# Mutating an antibody Fv against an Ada metal-binding domain

The target was an Ada DNA repair metal-binding domain-containing protein from Bacillota: MEREEKIKAVKNKDKRYDGQFFVAVKSTKIVCCPSCSSRTPLEKNIVFFDTLEEALINGYRPCKRCKPEMI

The starting antibody Fv was: VH: DVQLVESGGGLVQPGGSRKLSCSASGFTFSDYAMHWVRQAPEKGLEWVAYIIRDGKVAYYADTVKGRFTISRDDPKNTLFLQMTSLRSEDTAMYYCVRFKYSLHGPPELFWGQGTTLTVSS VL: DIVMTQATSSVPVTPGESVSISCRSSKSVQDDEGTSDLYWFLQRPGQSPQLLIYRASNRFSGVPDRFSGSGSGTAFTLTISRLEAEDVGVYYCMQSWETPYTFGAGTKLELK

The site combined a helical patch (Leu52, Glu53, Leu56) with loops bearing Cys36, Ser37, the basic Lys64, Arg65 and Lys67, and then Glu69, Met70 and Ile71. Antibody residues are always marked VH or VL, and unmarked residues are the target's. Numbering is sequential along each chain. All structures and binding changes came from a computational model, not from measurement.

## Round 1

The mutations were VH Arg53 to Ser, VH Tyr101 to Val and VL Glu33 to Ile. The arginine had grazed Gly19 and Ile71. The tyrosine had hydrogen-bonded to the Arg65 and Met70 backbones and packed against Cys66, Lys67 and Met70. The glutamate had hydrogen-bonded to Ser37 and salt-bridged Arg65.

Predicted binding was reduced, and no reliable pose emerged. Removing a central ring and a charge pair together may have cost too much.

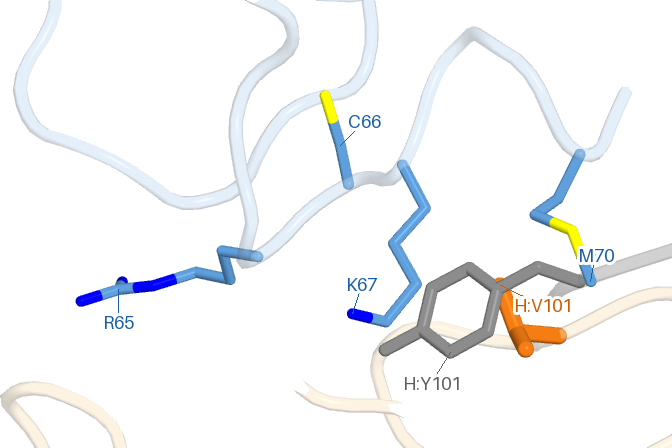
VH Tyr101 to Val near Arg65, Cys66, Lys67 and Met70, with the old side chain gray, the new orange and the target blue. Each close-up shows one of several predicted models, with close polar atoms joined by dashes; the description keeps to bonds found in a majority of the models.

## Round 2

This round combined VH Phe99 to Trp, VH Leu103 to Pro and VL Trp97 to Glu. The old residues had rested against Met70, Cys36 and Arg65, and Lys64, respectively.

Against the running best, still the starting design, the computed effect was negative. The model could not place the variant confidently. Proline may have distorted CDR-H3, but no mutation was isolated.

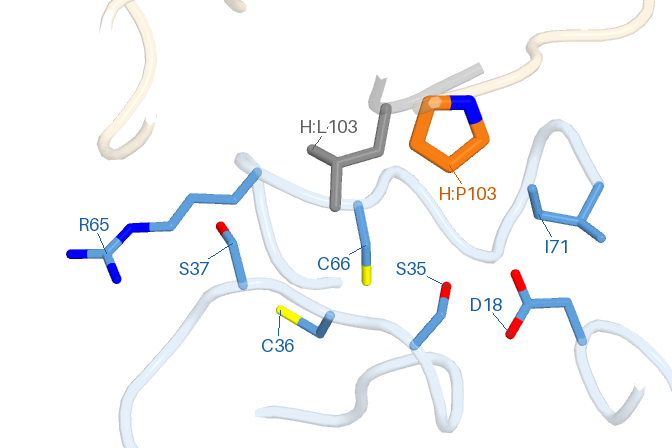
VH Leu103 to Pro near Cys36, Ser37 and Arg65.

## Round 3

The mutations were VH Asp31 to Asn and VL Ser96 to Leu. The aspartate had skimmed Ile71, and the serine had made a backbone hydrogen bond to Lys67.

The predicted verdict was a gain, making this the running best. Leucine kept the bond and added packing on Lys67 and Met70, whose long side chains plausibly suited a hydrophobic neighbor. The asparagine remained peripheral, and VH Lys100 lost contact with Ile71.

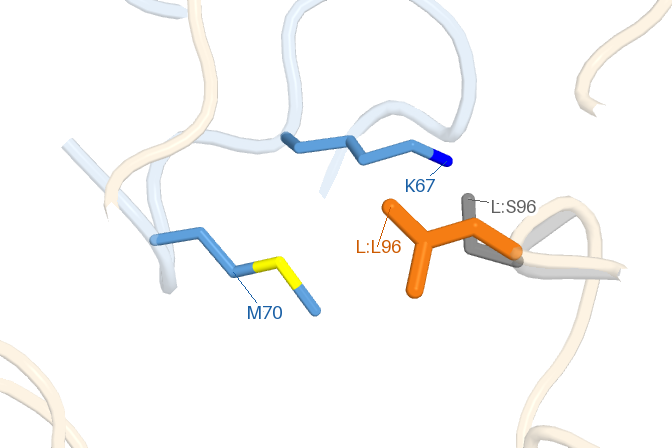
VL Ser96 to Leu beside Lys67 and Met70.

## Round 4

Next came VH Tyr59 to Trp, VH Phe99 to Tyr and VL Tyr101 to Arg. The first position had brushed Leu56 and Pro62. The other two had packed against Met70, with VL Tyr101 also hydrogen-bonding to Glu69.

The variant showed reduced predicted binding. Both Met70 contacts survived and the arginine salt-bridged Glu69, but the tryptophan found no lasting partner and VH Arg53 lost a hydrogen bond to the Ile71 backbone. Extra polarity beside Met70 may have been costly.

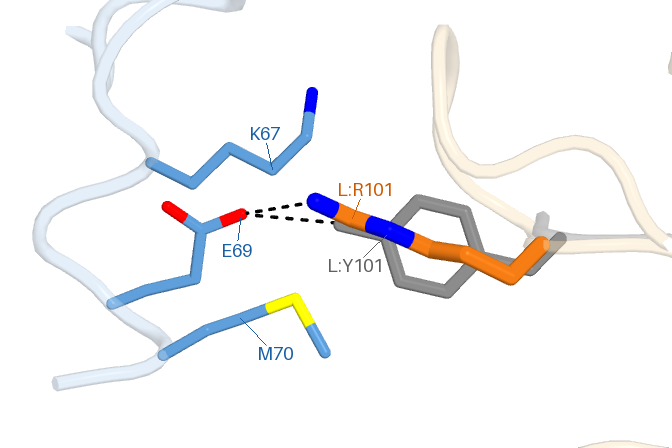
VL Tyr101 to Arg near Lys67, Glu69 and Met70.

## Round 5

The mutations were VH Tyr101 to Phe, VH His104 to Lys and VL Leu96 to Asp. The tyrosine had gripped Arg65, Cys66, Lys67 and Met70, the histidine had grazed Ser35, and the leucine had covered Lys67 and Met70.

The model rendered this binder far less sticky, with no dependable pose. Losing the tyrosine hydroxyl or putting a charge against Met70 could each have contributed.

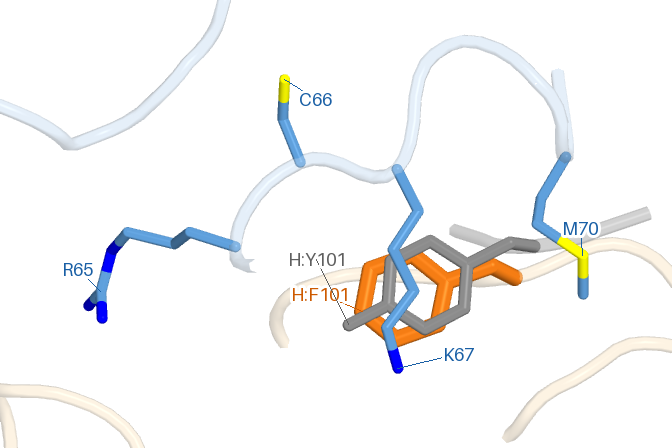
VH Tyr101 to Phe near Arg65, Cys66, Lys67 and Met70.

## Round 6

VH Tyr59 to Met was paired with VL Leu96 to Phe. The tyrosine had lightly touched Leu56 and Pro62, while the leucine had packed against Lys67 and Met70.

Predicted binding was about the same, so the running best stood. Methionine made no stable contact, phenylalanine kept only the backbone bond to Lys67, and VL Glu33 lost its Arg65 salt bridge. The contacts did not explain why these losses cost so little.

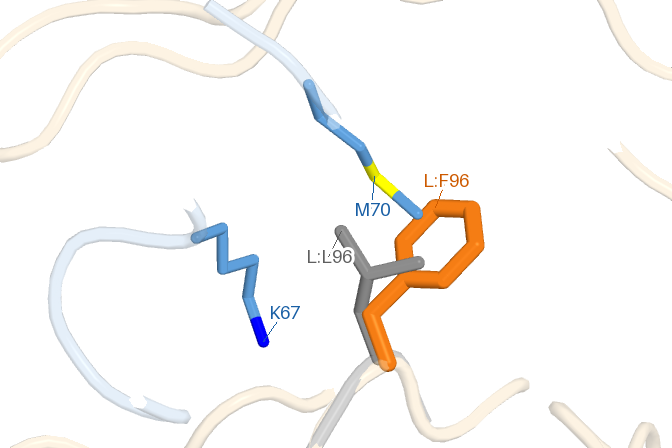
VL Leu96 to Phe beside Lys67 and Met70.

## Round 7

The mutations were VH Lys56 to Asn, VH Leu103 to Glu and VH His104 to Tyr. The lysine's backbone had bonded to Glu53, the leucine had lain against Cys36 and Arg65, and the histidine had skimmed Ser35.

Predicted binding improved, and all three were carried forward. Asparagine kept the backbone bond. Glutamate hydrogen-bonded to Ser37's side chain and backbone and packed against Arg65. Tyrosine lay against Lys15 and Ser35 and bonded to the Ser35 and Ser37 backbones. Satisfying this polar loop probably outweighed contacts lost from VH His35 to Met70 and VH Arg53 to Ile71.

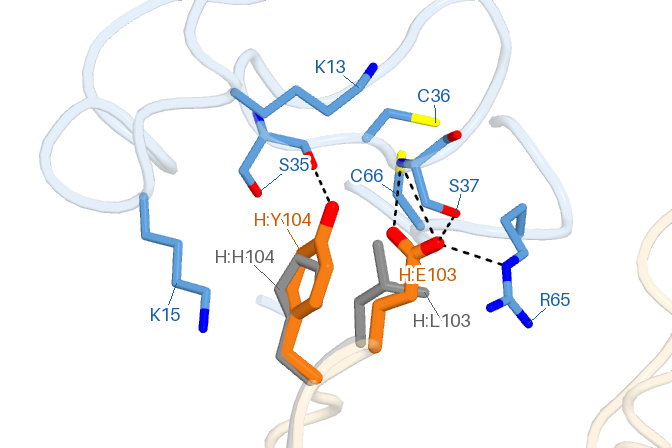
VH Leu103 to Glu and VH His104 to Tyr near Lys15, Ser35, Ser37 and Arg65.

## Round 8

This round combined VH Tyr50 to Ile with VH Val57 to Tyr. The old tyrosine had packed against Glu69, and the valine against Glu53 and Leu56.

The computed effect was positive, giving a new running best. Isoleucine retained Glu69, the new tyrosine packed on Leu56, and VH His35 regained Met70. Redistributing bulk across CDR-H2 may have improved the fit.

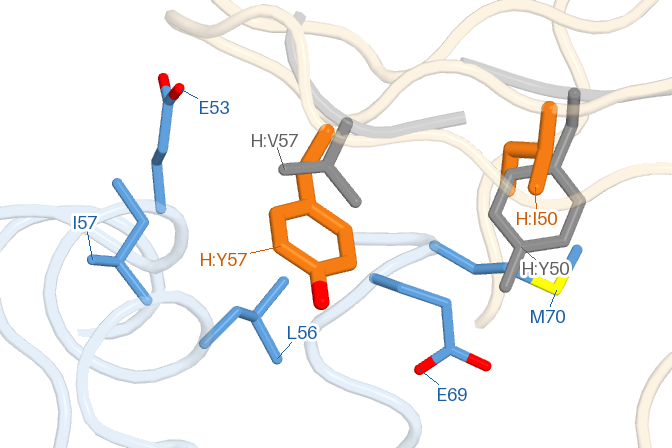
VH Val57 to Tyr and VH Tyr50 to Ile near Glu53, Leu56, Glu69 and Met70.

## Round 9

The mutations were VH Ala33 to Glu and VL Tyr101 to Phe. The alanine had sat at the edge of Glu69, Met70 and Ile71. The tyrosine had hydrogen-bonded to Glu69 and packed against Met70.

The predicted verdict was a large loss, without a trustworthy pose. Glu69 may have suffered twice, losing a hydrogen-bond donor and gaining a like-charged neighbor.

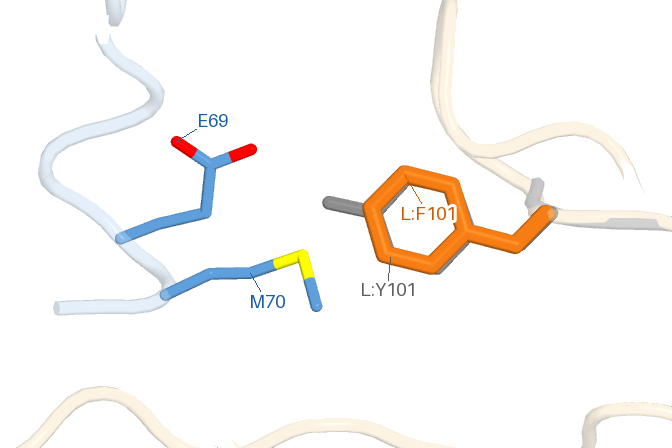
VL Tyr101 to Phe, overlaid on the earlier design's pose, near Glu69 and Met70.

## Round 10

Next came VH Arg53 to Met, VH Gly55 to Phe and VH Tyr57 to Gln. The arginine had brushed Gly19 and Ile71, the glycine had grazed Glu53, and the tyrosine had covered Leu56.

The variant showed greatly reduced predicted binding and could not be placed reliably. Replacing glycine may have strained the CDR-H2 turn, while glutamine offered Leu56 less hydrophobic surface.

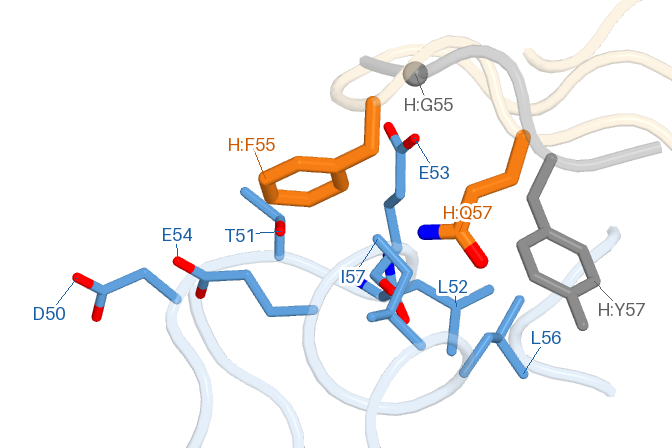
VH Tyr57 to Gln and VH Gly55 to Phe, overlaid on the earlier design's pose, near Glu53 and Leu56.

## Round 11

The mutations were VH Tyr32 to Phe, VH Glu103 to Arg and VL Leu96 to Phe. The tyrosine had made no lasting contact, and the glutamate had held Ser37 and Arg65. The leucine had bonded to Lys67 through its backbone and packed on Met70.

The model rendered this binder far less sticky. Both phenylalanines preserved their positions' contact patterns, but arginine lost the Ser37 bonds and put positive charge beside Arg65, the likeliest cause. VH Tyr104 also slipped off Lys15.

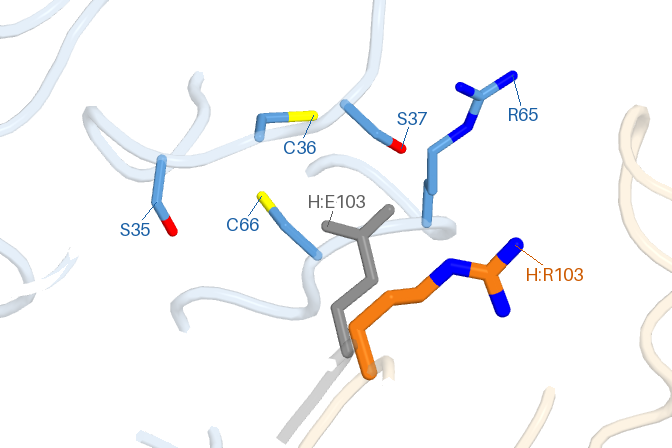
VH Glu103 to Arg near Ser37 and Arg65.

## Round 12

VH Asn31 to Val was paired with VH Tyr104 to Gln. The asparagine had skimmed Ile71, while the tyrosine had engaged Lys15, Ser35 and Ser37.

Predicted binding was about the same, and neither was kept. Valine still skimmed Ile71, and glutamine merely brushed Ser37. The tyrosine's contacts thus seemed dispensable, suggesting that VH Glu103 had mattered more in round 7.

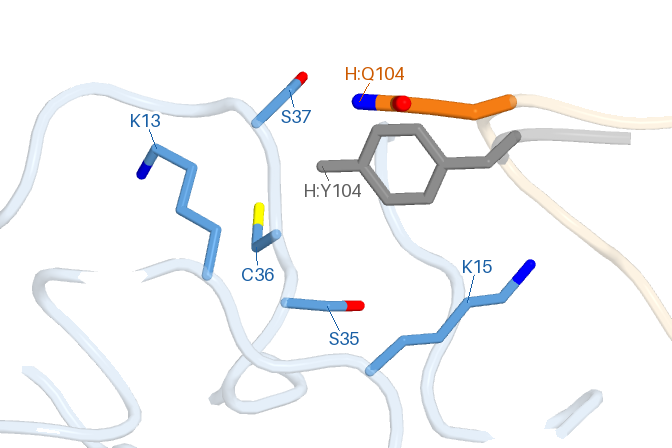
VH Tyr104 to Gln near Lys15, Ser35 and Ser37.

## Round 13

The mutations were VH Asn31 to Ala and VH Glu103 to Tyr. The asparagine had grazed Ile71, and the glutamate had hydrogen-bonded to Ser37 and packed against Arg65.

Predicted binding was reduced. Alanine stayed marginal, while tyrosine kept only the Arg65 packing. The missing Ser37 bonds and negative charge probably accounted for the drop.

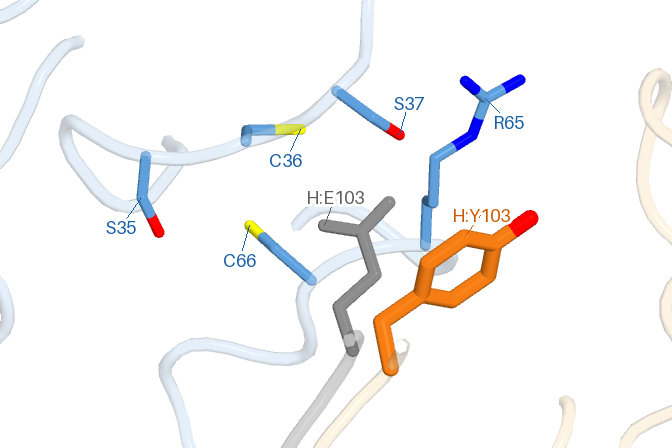
VH Glu103 to Tyr near Ser37 and Arg65.

## Round 14

This round combined VH Tyr57 to Val, VH Glu103 to Leu and VL Leu96 to Asn. The old residues had contacted Leu56, Ser37 and Arg65, and Lys67 and Met70, respectively.

Against the running best, the computed effect was negative. Valine packed on Glu53 and Leu56, and asparagine on Lys67 and Met70. Leucine touched Cys36, Ser37 and Arg65 without hydrogen bonds, again suggesting that packing could not replace the carboxylate.

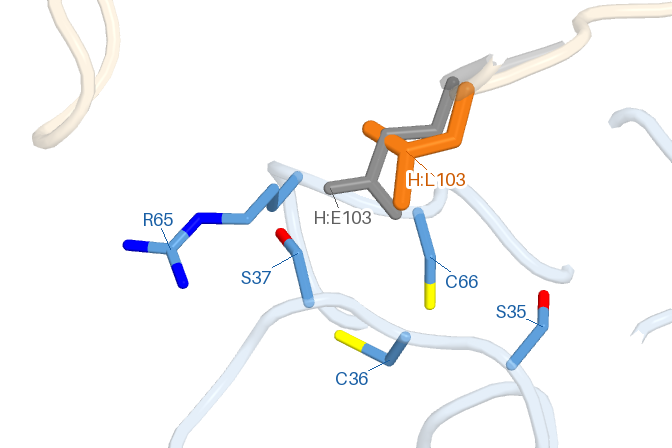
VH Glu103 to Leu near Cys36, Ser37 and Arg65.

## Round 15

The mutations were VH Phe99 to Trp, VH Gly105 to Glu and VL Thr99 to Ile. Only the phenylalanine had made a steady contact, with Met70.

The predicted verdict was a gain, and all three were kept. Tryptophan stayed on Met70, glutamate salt-bridged Lys15, and isoleucine packed against Glu69. VH Tyr57, VH Tyr59 and VH Glu103 reached Ile57, Pro62 and Cys66, respectively, while VH Lys100 left Ile71. The broader interface probably helped, and the tryptophan alone seemed unlikely to explain round 2.

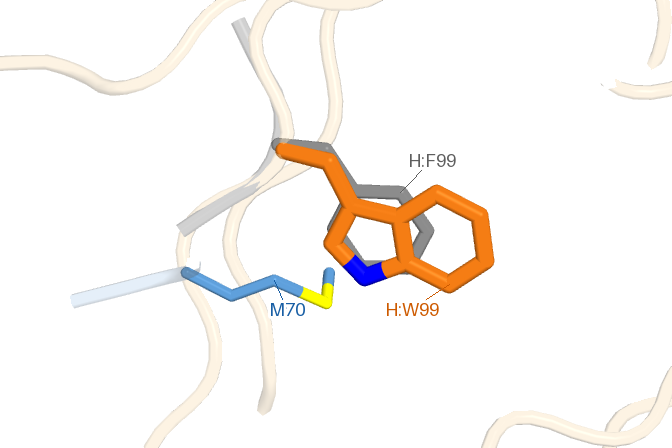
VH Phe99 to Trp beside Met70.

## What the predictions favored

The round 15 design was best overall, with a confidently modelled interface and far stronger predicted binding than the start: VH: DVQLVESGGGLVQPGGSRKLSCSASGFTFSNYAMHWVRQAPEKGLEWVAIIIRDGNYAYYADTVKGRFTISRDDPKNTLFLQMTSLRSEDTAMYYCVRWKYSEYEPPELFWGQGTTLTVSS VL: DIVMTQATSSVPVTPGESVSISCRSSKSVQDDEGTSDLYWFLQRPGQSPQLLIYRASNRFSGVPDRFSGSGSGTAFTLTISRLEAEDVGVYYCMQLWEIPYTFGAGTKLELK

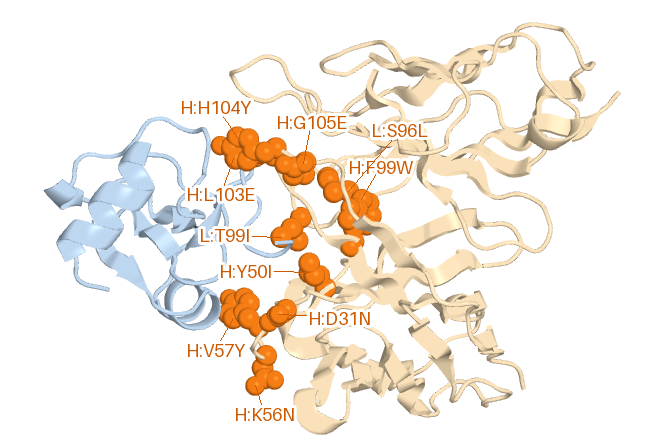
The final complex, with the target pale blue, the binder pale orange and side chains differing from the start as orange spheres.

The predictions favored hydrophobic and aromatic side chains around Met70, from VH Trp99, VH Tyr101, VL Leu96 and VL Tyr101. The two tyrosines also hydrogen-bonded to the target, and every variant replacing either fared worse, though always alongside other mutations. VH Ile52 and VH Tyr57 suited the hydrophobic helical patch around Leu56.

Acids suited the basic residues: VL Asp31, VL Asp32 and VL Glu33 at Arg65, VL Asp37 at Lys67, VL Glu98 at Lys64, and VH Glu105 at Lys15. The best-supported preference was VH Glu103, hydrogen-bonding to Ser37 beside Arg65. VH positions 31 and 104 appeared more tolerant.

With less certainty, since mutations came in groups, the predictions disfavored positive charge beside Arg65, acids crowding Glu69 or Met70, proline at VH position 103, and bulk in place of VH Gly55.